A helical protein surface that mixes nonpolar and charged side chains poses a chemical problem for any binder. Covering the nonpolar groups releases water, which is favorable, but covering the charged ones carries a cost unless they are given new partners. The target here, a MarR family DNA-binding transcriptional regulator from Rhodospirillales, presented such a surface to a 67-residue minibinder. Every structure and outcome below was computed, and none was confirmed by experiment.

Target sequence: MARAPLKSPVPLVDGQQDPLALDHFVPYRVSVLSNIISRSVAQLYASQFELTIPEWRVMVVLGQEEAIGETMCANSVAMRTAMDKVQVSRAVSRMLQAGLIDRAIDRDDRRRSVLRLTEKGHQVYAEIVPAALKYEAELLATLSDEQRDSLNNLISVLTTAARDLESAVLGRRARAVVRDEE

Starting binder sequence: SDEEYRAAVERRIWYLRVFGKGNPEAEKMLEEIEGRVKAGEAAKDIVEDFKPDYTALIRELSARLLV

Here is the predicted structure of the unmutated complex.
């Protein structure tokens, strides 16, 4: 589904400053791009397979693990997709009901369960993935190989930086709670 | 089991074809695996012989779907 642009920029007159413009705020711009891409990819699976974006993301992560013969617990799914636990729990519950994934007890920790695609889940995944890869190829078609490499590197650098900043904030909150006042 | 290994070979062939299209390393590995299957080699030997290279390659190629 296409959306109207969030806003048209207003030209700045000489001597004026725009103290906070969302069109120049990187986190906002990334969020907008991410939303457009996610909705475009969702058109490949939403009506035909009745999958939501969170469910597709769970399927992708489990498919990556299936490819190398591995399984994954729900907490790891949340980390890999950058989804909160409620989104993951809801998606997993619906996919279990639909028979797209299975749950089994982790052999190394019986208090944990692991998730995997069923054969039905893999068949759905196998129908969607080629179309999703075609969409990616079309999205990137105007970029040179050098630009694609640079883009991939910058995404990796920013992903690491964002995770490090999130960890630092959580550490400060934990220390603040424990801190004695004099 | 033999059935699990044969399924694993078929699954790896699919992943290499789909995620490896246009990638010379993936296309070479796919040809090698398919050739060994045609030669009647045991699926277990095929799976184990390619496992580290296949794992590294597929992790790299499939990561681009996380959207």
């Amino acid at each position: 589904m296409a959306r109207a642009p969030l806003k048209s920029p207003v030209p700045l007159v000489d001597g004026q400053q725009d103290p906070l413009a969302l069109d120049h705020f990187v986190p906002y711009r990334v969020s907008v791009l991410s939303n457009i891409i996610s909705r475009s990819v969702a058109q490949l699976y939403a009506s035909q397979f009745e999958l939501t974006i969170p469910e597709w993301r769970v399927m992708v992560v489990l498919g990556q693990e299936e490819a190398i013969g591995e399984t994954m617990c729900a907490n790891s799914v949340a980390m890999r997709t950058a989804m909160d636990k409620v989104q993951v729990s809801r998606a997993v519950s619906r996919m279990l009901q639909a028979g797209l994934i299975d749950r089994a007890i982790d052999r190394d920790d019986r208090r944990r369960s692991v998730l995997r695609l069923t054969e039905k889940g893999h068949q759905v995944y196998a129908e969607i993935v080629p179309a999703a890869l075609k969409y990616e190829a079309e999205l990137l078609a105007t970029l040179s190989d050098e630009q694609r490499d640079s883009l991939n590197n910058l995404i990796s650098v920013l992903t690491t930086a964002a995770r490090d900043l999130e960890s630092a904030v959580l550490g400060r909150r934990a220390r603040a709670v424990v801190r004695d006042e004099e | 089991s033999d059935e699990e290994y044969r399924a694993a070979v078929e699954r790896r062939i699919w992943y290499l074809r789909v995620f490896g299209k246009g990638n010379p390393e993936a296309e070479k590995m796919l040809e090698e695996i398919e050739g060994r299957v045609k030669a009647g080699e045991a699926a277990k030997d095929i799976v184990e012989d390619f496992k580290p290279d296949y794992t590294a390659l597929i992790r790299e190629l499939s990561a681009r779907l996380l959207v």

At the outset, the binder met the target through its first and third helices. Each candidate was made from the best design so far, called the parent, and compared with it. All replacements were in the binder.

## Candidate 1: position 39

Introducing A to K at position 39 produced essentially no shift in predicted binding. This position lay in the second helix, and neither side chain made steady contact with the target, so the added charge had no evident partner there. Elsewhere, binder R11 stopped packing against target E66, with little apparent cost. The starting design remained the parent.

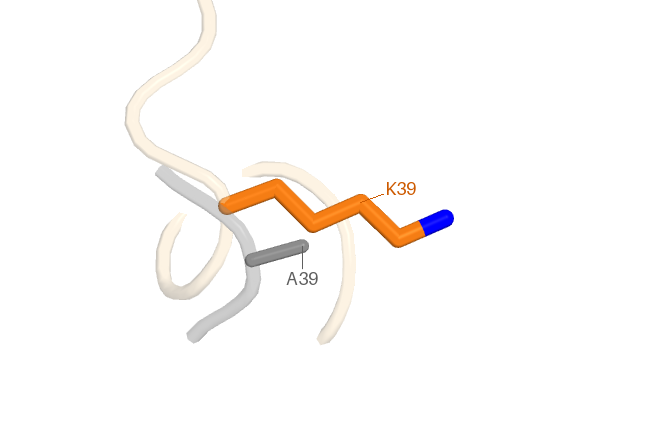
A to K at position 39, with no target residue near enough to draw; close-ups show the old side chain in gray, the new one in orange and target residues in blue. Throughout, dashed lines are the polar contacts of just the one model drawn; a bond that most other predictions lack is treated as absent in the text.

## Candidate 2: positions 15, 19 and 59

This candidate combined Y to G at position 15, F to Y at position 19 and R to N at position 59. According to the prediction, it bound worse than the parent, and it could not be placed reliably on the target.

In the parent, binder Y15 hydrogen-bonded to target E66 and the G63 backbone while resting against A67, H122 and Y125. Binder F19 covered target V129 and L133, and binder R59 lay against target I68. Glycine removed an entire ring and tends to destabilize helices, while tyrosine added a hydroxyl at a nonpolar contact. Either might have contributed, as might the shorter asparagine. None was kept.

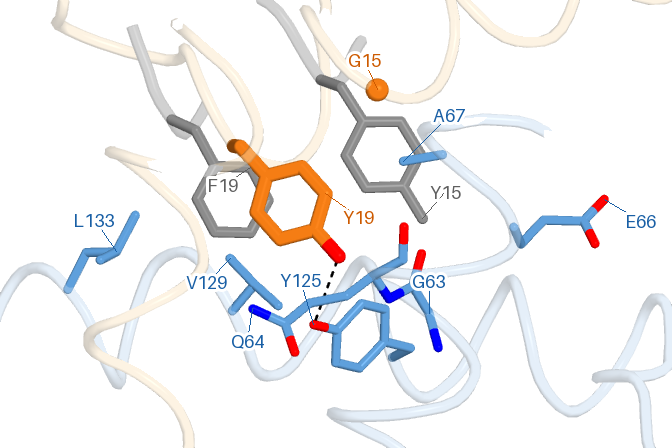
Y to G at position 15 and F to Y at position 19, with target G63, E66, A67, Y125, V129 and L133.

## Candidate 3: positions 65, 66 and 67

The replacements were L to D at position 65, L to Q at position 66 and V to W at position 67. The modelled grip on the target became far looser, and no dependable pose emerged.

Binder L65, at the end of the third helix, had rested against target V60, V129 and L133, whereas the two tail residues after it had only grazed the target. Aspartate is costly to strip of water and would find no compensating partner among those hydrocarbons. That was a plausible cause, though the three effects could not be separated. The parent was retained.

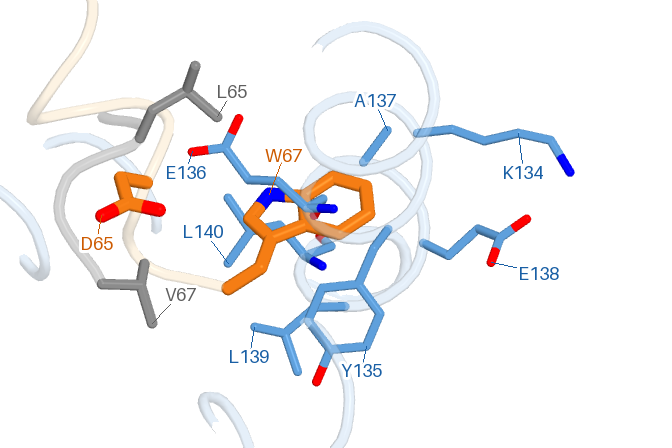
L to D at position 65 and V to W at position 67, laid onto the parent's pose, with target residues K134 through L140.

## Candidate 4: positions 19, 39 and 51

Evaluating F to M at position 19, A to K at position 39 and K to R at position 51 together suggested better binding.

Binder F19 had packed against target V129 and L133, while the flexible M19 only brushed these and Y125. Positions 39 and 51 made no steady contact before or after. Nearby, binder V18 gained packing against target Y125 and A126. Binder R11 gave up its salt bridges to target E66 and E119 and its contact with H122, but gained a hydrogen bond to the E66 backbone. Removing the rigid ring may have let the first helix settle differently, although no single replacement could be credited. All three were carried forward in the new parent.

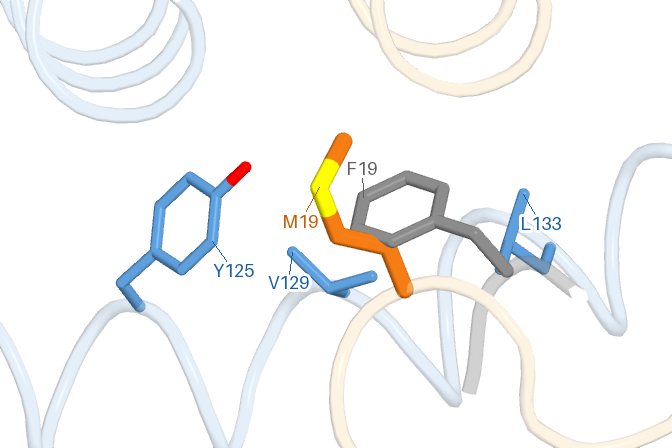
F to M at position 19, with target Y125, V129 and L133.

## Candidate 5: positions 6, 14 and 51

Introducing R to K at position 6, W to R at position 14 and R to K at position 51 brought a decline in predicted binding.

Only position 14 was steadily in contact with the target. The tryptophan there, in the first helix, had covered target H122, Y125 and A126. Arginine formed a salt bridge with target E119 and both hydrogen-bonded to and packed against H122, but lost the other two residues. An exposed ion pair competes with water and may have been poor compensation for a broad aromatic face. The candidate was set aside.

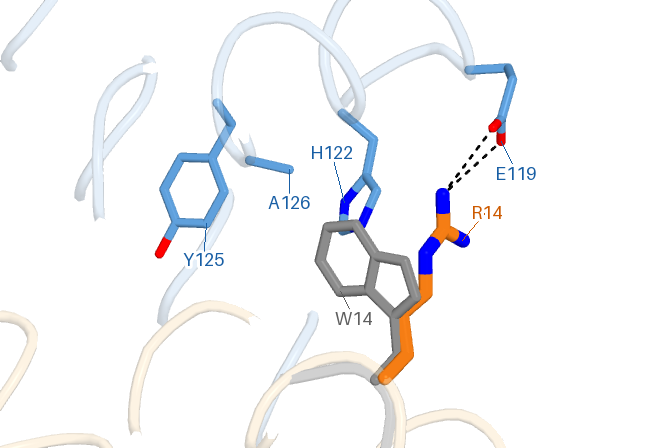
W to R at position 14, with target E119, H122, Y125 and A126.

## Candidate 6: positions 59, 65 and 67

This candidate carried R to A at position 59, L to V at position 65 and V to R at position 67. It was predicted to bind far worse than the parent and had no trustworthy pose.

In this parent, binder R59 only skimmed target Q64 and I68. Binder L65 occupied its nonpolar patch and made a backbone hydrogen bond to target W56. Binder V67 packed against target V41, with backbone hydrogen bonds to S38 and R57. Shortening one nonpolar side chain while charging another may have unsettled the binder's whole C-terminal end. The parent stood.

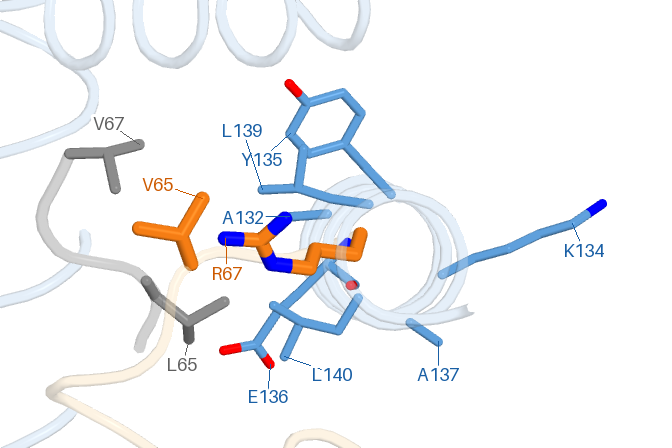
L to V at position 65 and V to R at position 67, laid onto the parent's pose, with target A132, K134, Y135, E136 and neighbors.

## Candidate 7: positions 14 and 54

With W to T at position 14 and Y to V at position 54, the computed grip was looser than before.

Binder W14 had covered target H122, Y125 and A126, and binder Y54, in the third helix, had packed against target A67 and hydrogen-bonded to its backbone. Neither smaller residue kept a steady contact, and binder Y15 also lost its hold on target G63 and E66. The short side chains probably could not span the gap, and gains elsewhere, including a salt bridge from binder E4 to target R107, did not compensate. Neither replacement was kept.

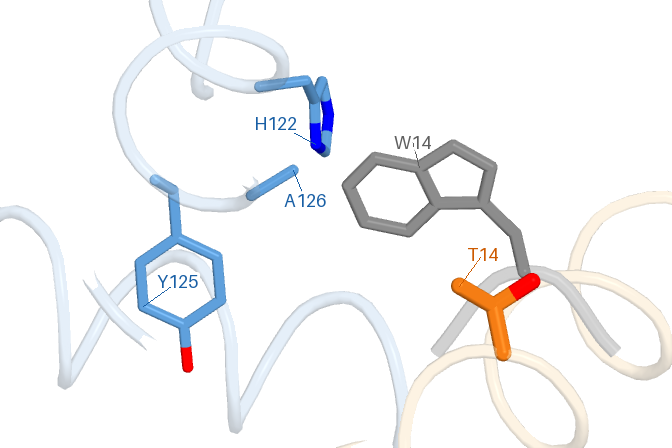
W to T at position 14, with target H122, Y125 and A126.

## Candidate 8: positions 11 and 65

Assessing R to K at position 11 together with L to K at position 65 suggested poorer binding.

Binder K11, in the first helix, exchanged arginine's hydrogen bond to the target E66 backbone for salt bridges with E66 and E119 and packing against H122. Binder K65 lost leucine's contacts with target W56, V60 and V129, and only grazed L133 and E136. The pose shifted, and binder V18 left target Y125 and A126. Lysine's charged tip probably suited the nonpolar patch badly, although the effect of position 11 was not isolated. The parent was unchanged.

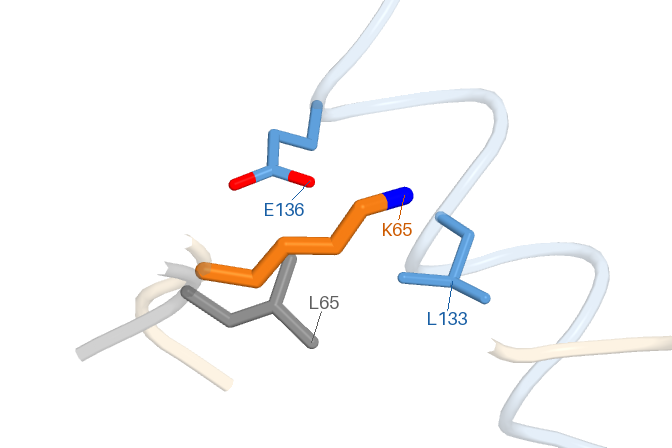
L to K at position 65, with the old binder laid onto the new pose, beside target L133 and E136.

## Candidate 9: position 18

Introducing V to W at position 18 caused a large decline in predicted binding.

Binder V18 had fitted against target Y125, A126 and V129. Tryptophan kept all three and added P130, but binder W14, one helical turn away, lost target Y125 and A126, and binder R11 stopped packing against target E66. The bulky ring apparently gained its contact by displacing its neighbors. Valine was retained.

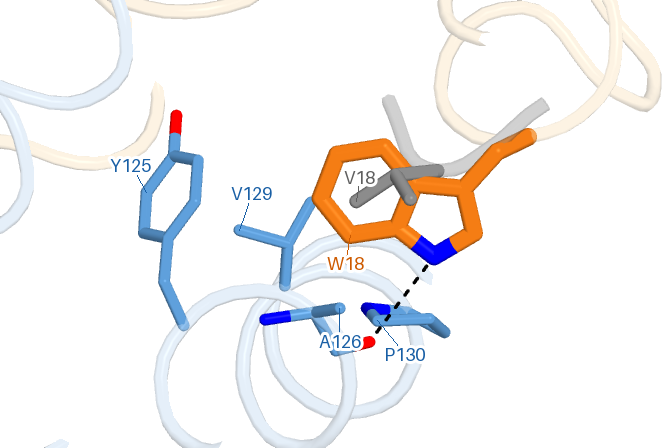
V to W at position 18, with target Y125, A126, V129 and P130.

## Candidate 10: positions 18, 65 and 67

This candidate combined V to I at position 18, L to V at position 65 and V to Y at position 67. According to the prediction, it bound worse than the parent.

Binder I18 reached target P130 and kept A126, but lost Y125 and V129. Binder V65 stayed on the nonpolar patch and added packing against target W56 and A132, yet also lost V129. Binder Y67 gave up valine's backbone hydrogen bonds and its contact with target V41, making only glancing contacts. All three side chains remained largely hydrophobic, which suggested a problem of shape. None was carried forward.

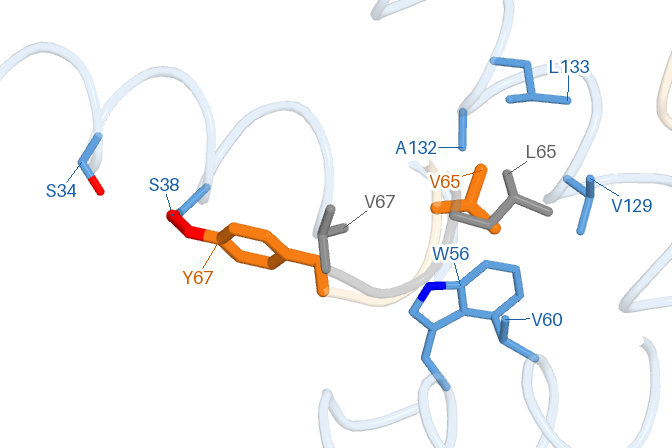
L to V at position 65 and V to Y at position 67, with target S38, W56, V60, V129, A132 and L133.

## Candidate 11: position 38

With K to E at position 38, the modelled grip was tighter than before. Neither residue at this second-helix position touched the target steadily, although binder I58 gained packing against target Q64. The charge reversal may have acted through the binder's own fold, but the contacts did not establish a cause. This candidate became the parent.

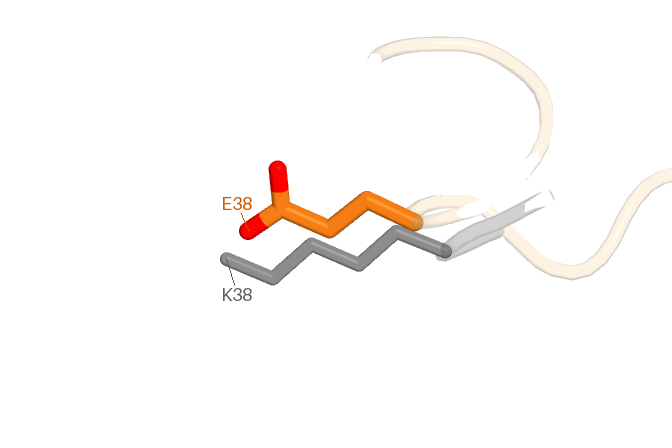
K to E at position 38, with no target residue near enough to draw.

## Candidate 12: positions 58 and 61

Evaluating I to R at position 58 with L to F at position 61 suggested much poorer binding.

Both lay in the third helix. Binder I58 had packed against target Q64, A67 and I68. Arginine kept Q64 but traded the other two for a salt bridge with E66 and contacts with G63, including a hydrogen bond to its backbone. Binder F61 lost leucine's light touch on target L133. The pose shifted, and binder R11 let go of target E66. The new arginine may have competed for that residue while abandoning useful nonpolar packing, though phenylalanine's share was unknown. The parent was retained.

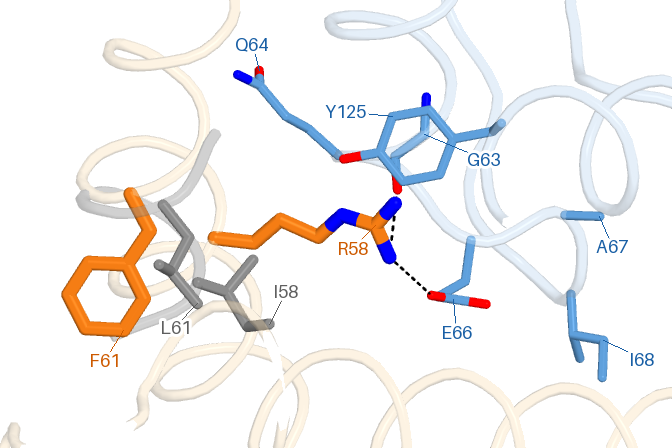
I to R at position 58 and L to F at position 61, with target G63, Q64, E66, A67, I68 and Y125.

## Candidate 13: positions 27 and 59

Introducing E to R at position 27 and R to K at position 59 improved predicted binding.

Position 27, in the second helix, made no steady target contact, and binder K59 skimmed target Q64 and I68 just as arginine had. The gains appeared elsewhere, where binder M19, K21 and L65 packed against target L133, P130 and A132, respectively. This suggested a closer fit along that target helix, but did not explain how the replacements produced it. Both passed into the new parent.

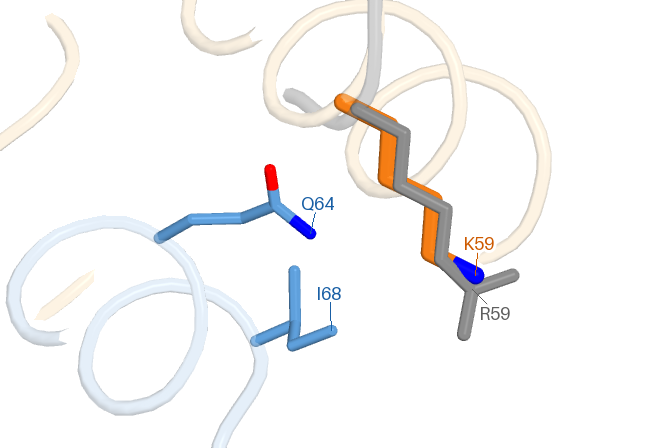
R to K at position 59, with target Q64 and I68.

## Candidate 14: position 15

According to the prediction, Y to F at position 15 left binding about the same. Phenylalanine lacked tyrosine's hydrogen bond to target E66 but preserved its packing against G63, E66, A67 and Y125. The ring therefore seemed to matter more than the hydroxyl, consistent with the decline when glycine was tried here among other replacements. The parent kept its tyrosine.

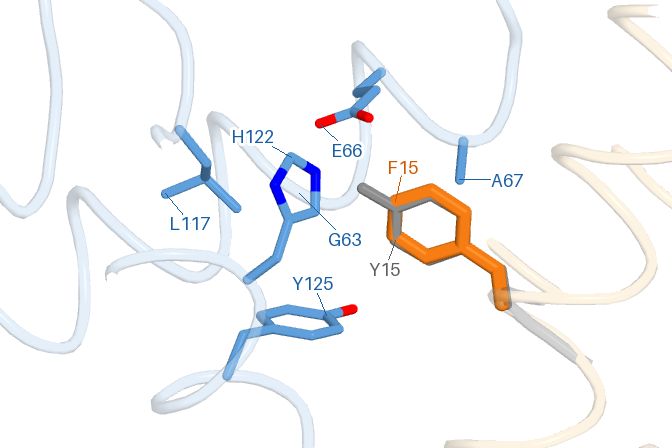
Y to F at position 15, with target G63, E66, A67, L117, H122 and Y125.

## Candidate 15: position 65

With L to A at position 65, the computed grip was far looser than before.

Binder L65 had packed against target W56, V60, V129, A132 and L133. Alanine kept only W56 and V129, despite adding a backbone hydrogen bond to Y45. The pose shifted, and binder R11 and W14 lost contacts with target E66 and Y125, respectively. This lone replacement isolated the leucine's importance and suggested that its bulk held the wider interface in register. Leucine was retained.

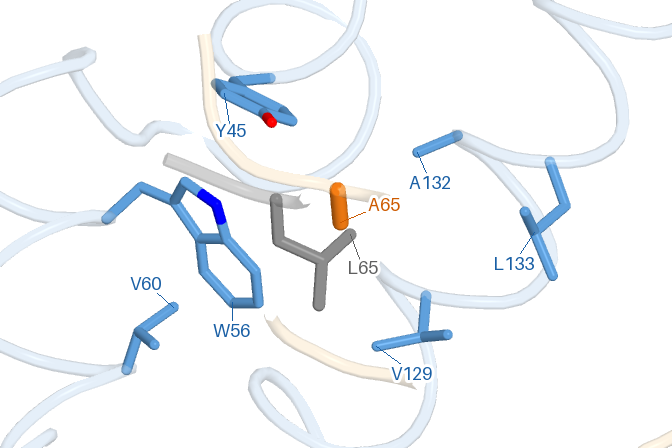
L to A at position 65, with target Y45, W56, V60, V129, A132 and L133.

## The resulting design

Candidate 13 was the best overall, with a confidently modelled interface and far better predicted binding than the start. It carried F to M at position 19, E to R at position 27, K to E at position 38, A to K at position 39, K to R at position 51 and R to K at position 59.

Final binder sequence: SDEEYRAAVERRIWYLRVMGKGNPEARKMLEEIEGRVEKGEAAKDIVEDFRPDYTALIKELSARLLV

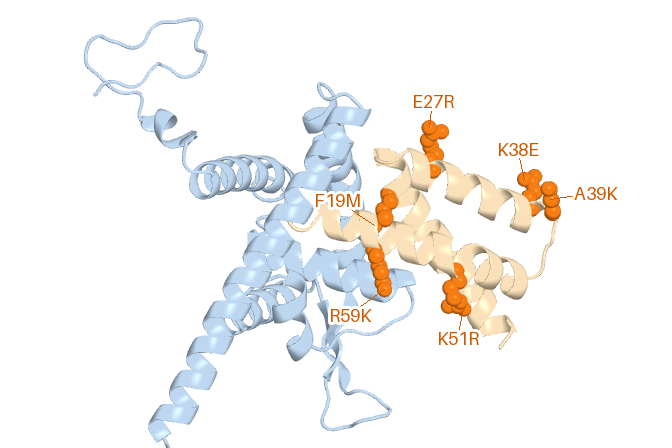
The whole final complex, with the target in pale blue, the binder in pale orange and side chains that differ from the start as orange spheres.

## What the target asked of a binder

The predictions most clearly favored leucine at binder position 65, filling the patch formed by target W56, V60, V129, A132 and L133, and a compact valine at position 18, against target Y125, A126, V129 and P130. They also favored an aromatic ring at position 15, with its hydroxyl optional.

Evidence from combined replacements supported binder W14 against target H122, Y125 and A126, binder Y54 and I58 against target A67 and I68, and a small nonpolar residue at binder position 67 near target I37 and V41. Methionine suited binder position 19, beside target L133. The final model also paired binder R11 with the target E66 backbone and binder R64 with target E136, although neither pairing was tested alone.

The predictions disfavored shrinking or charging position 65, adding bulk at position 18, and trading nonpolar packing for salt bridges. The gains came from designs that kept the central side chains and changed residues at the edge of the interface or beyond it.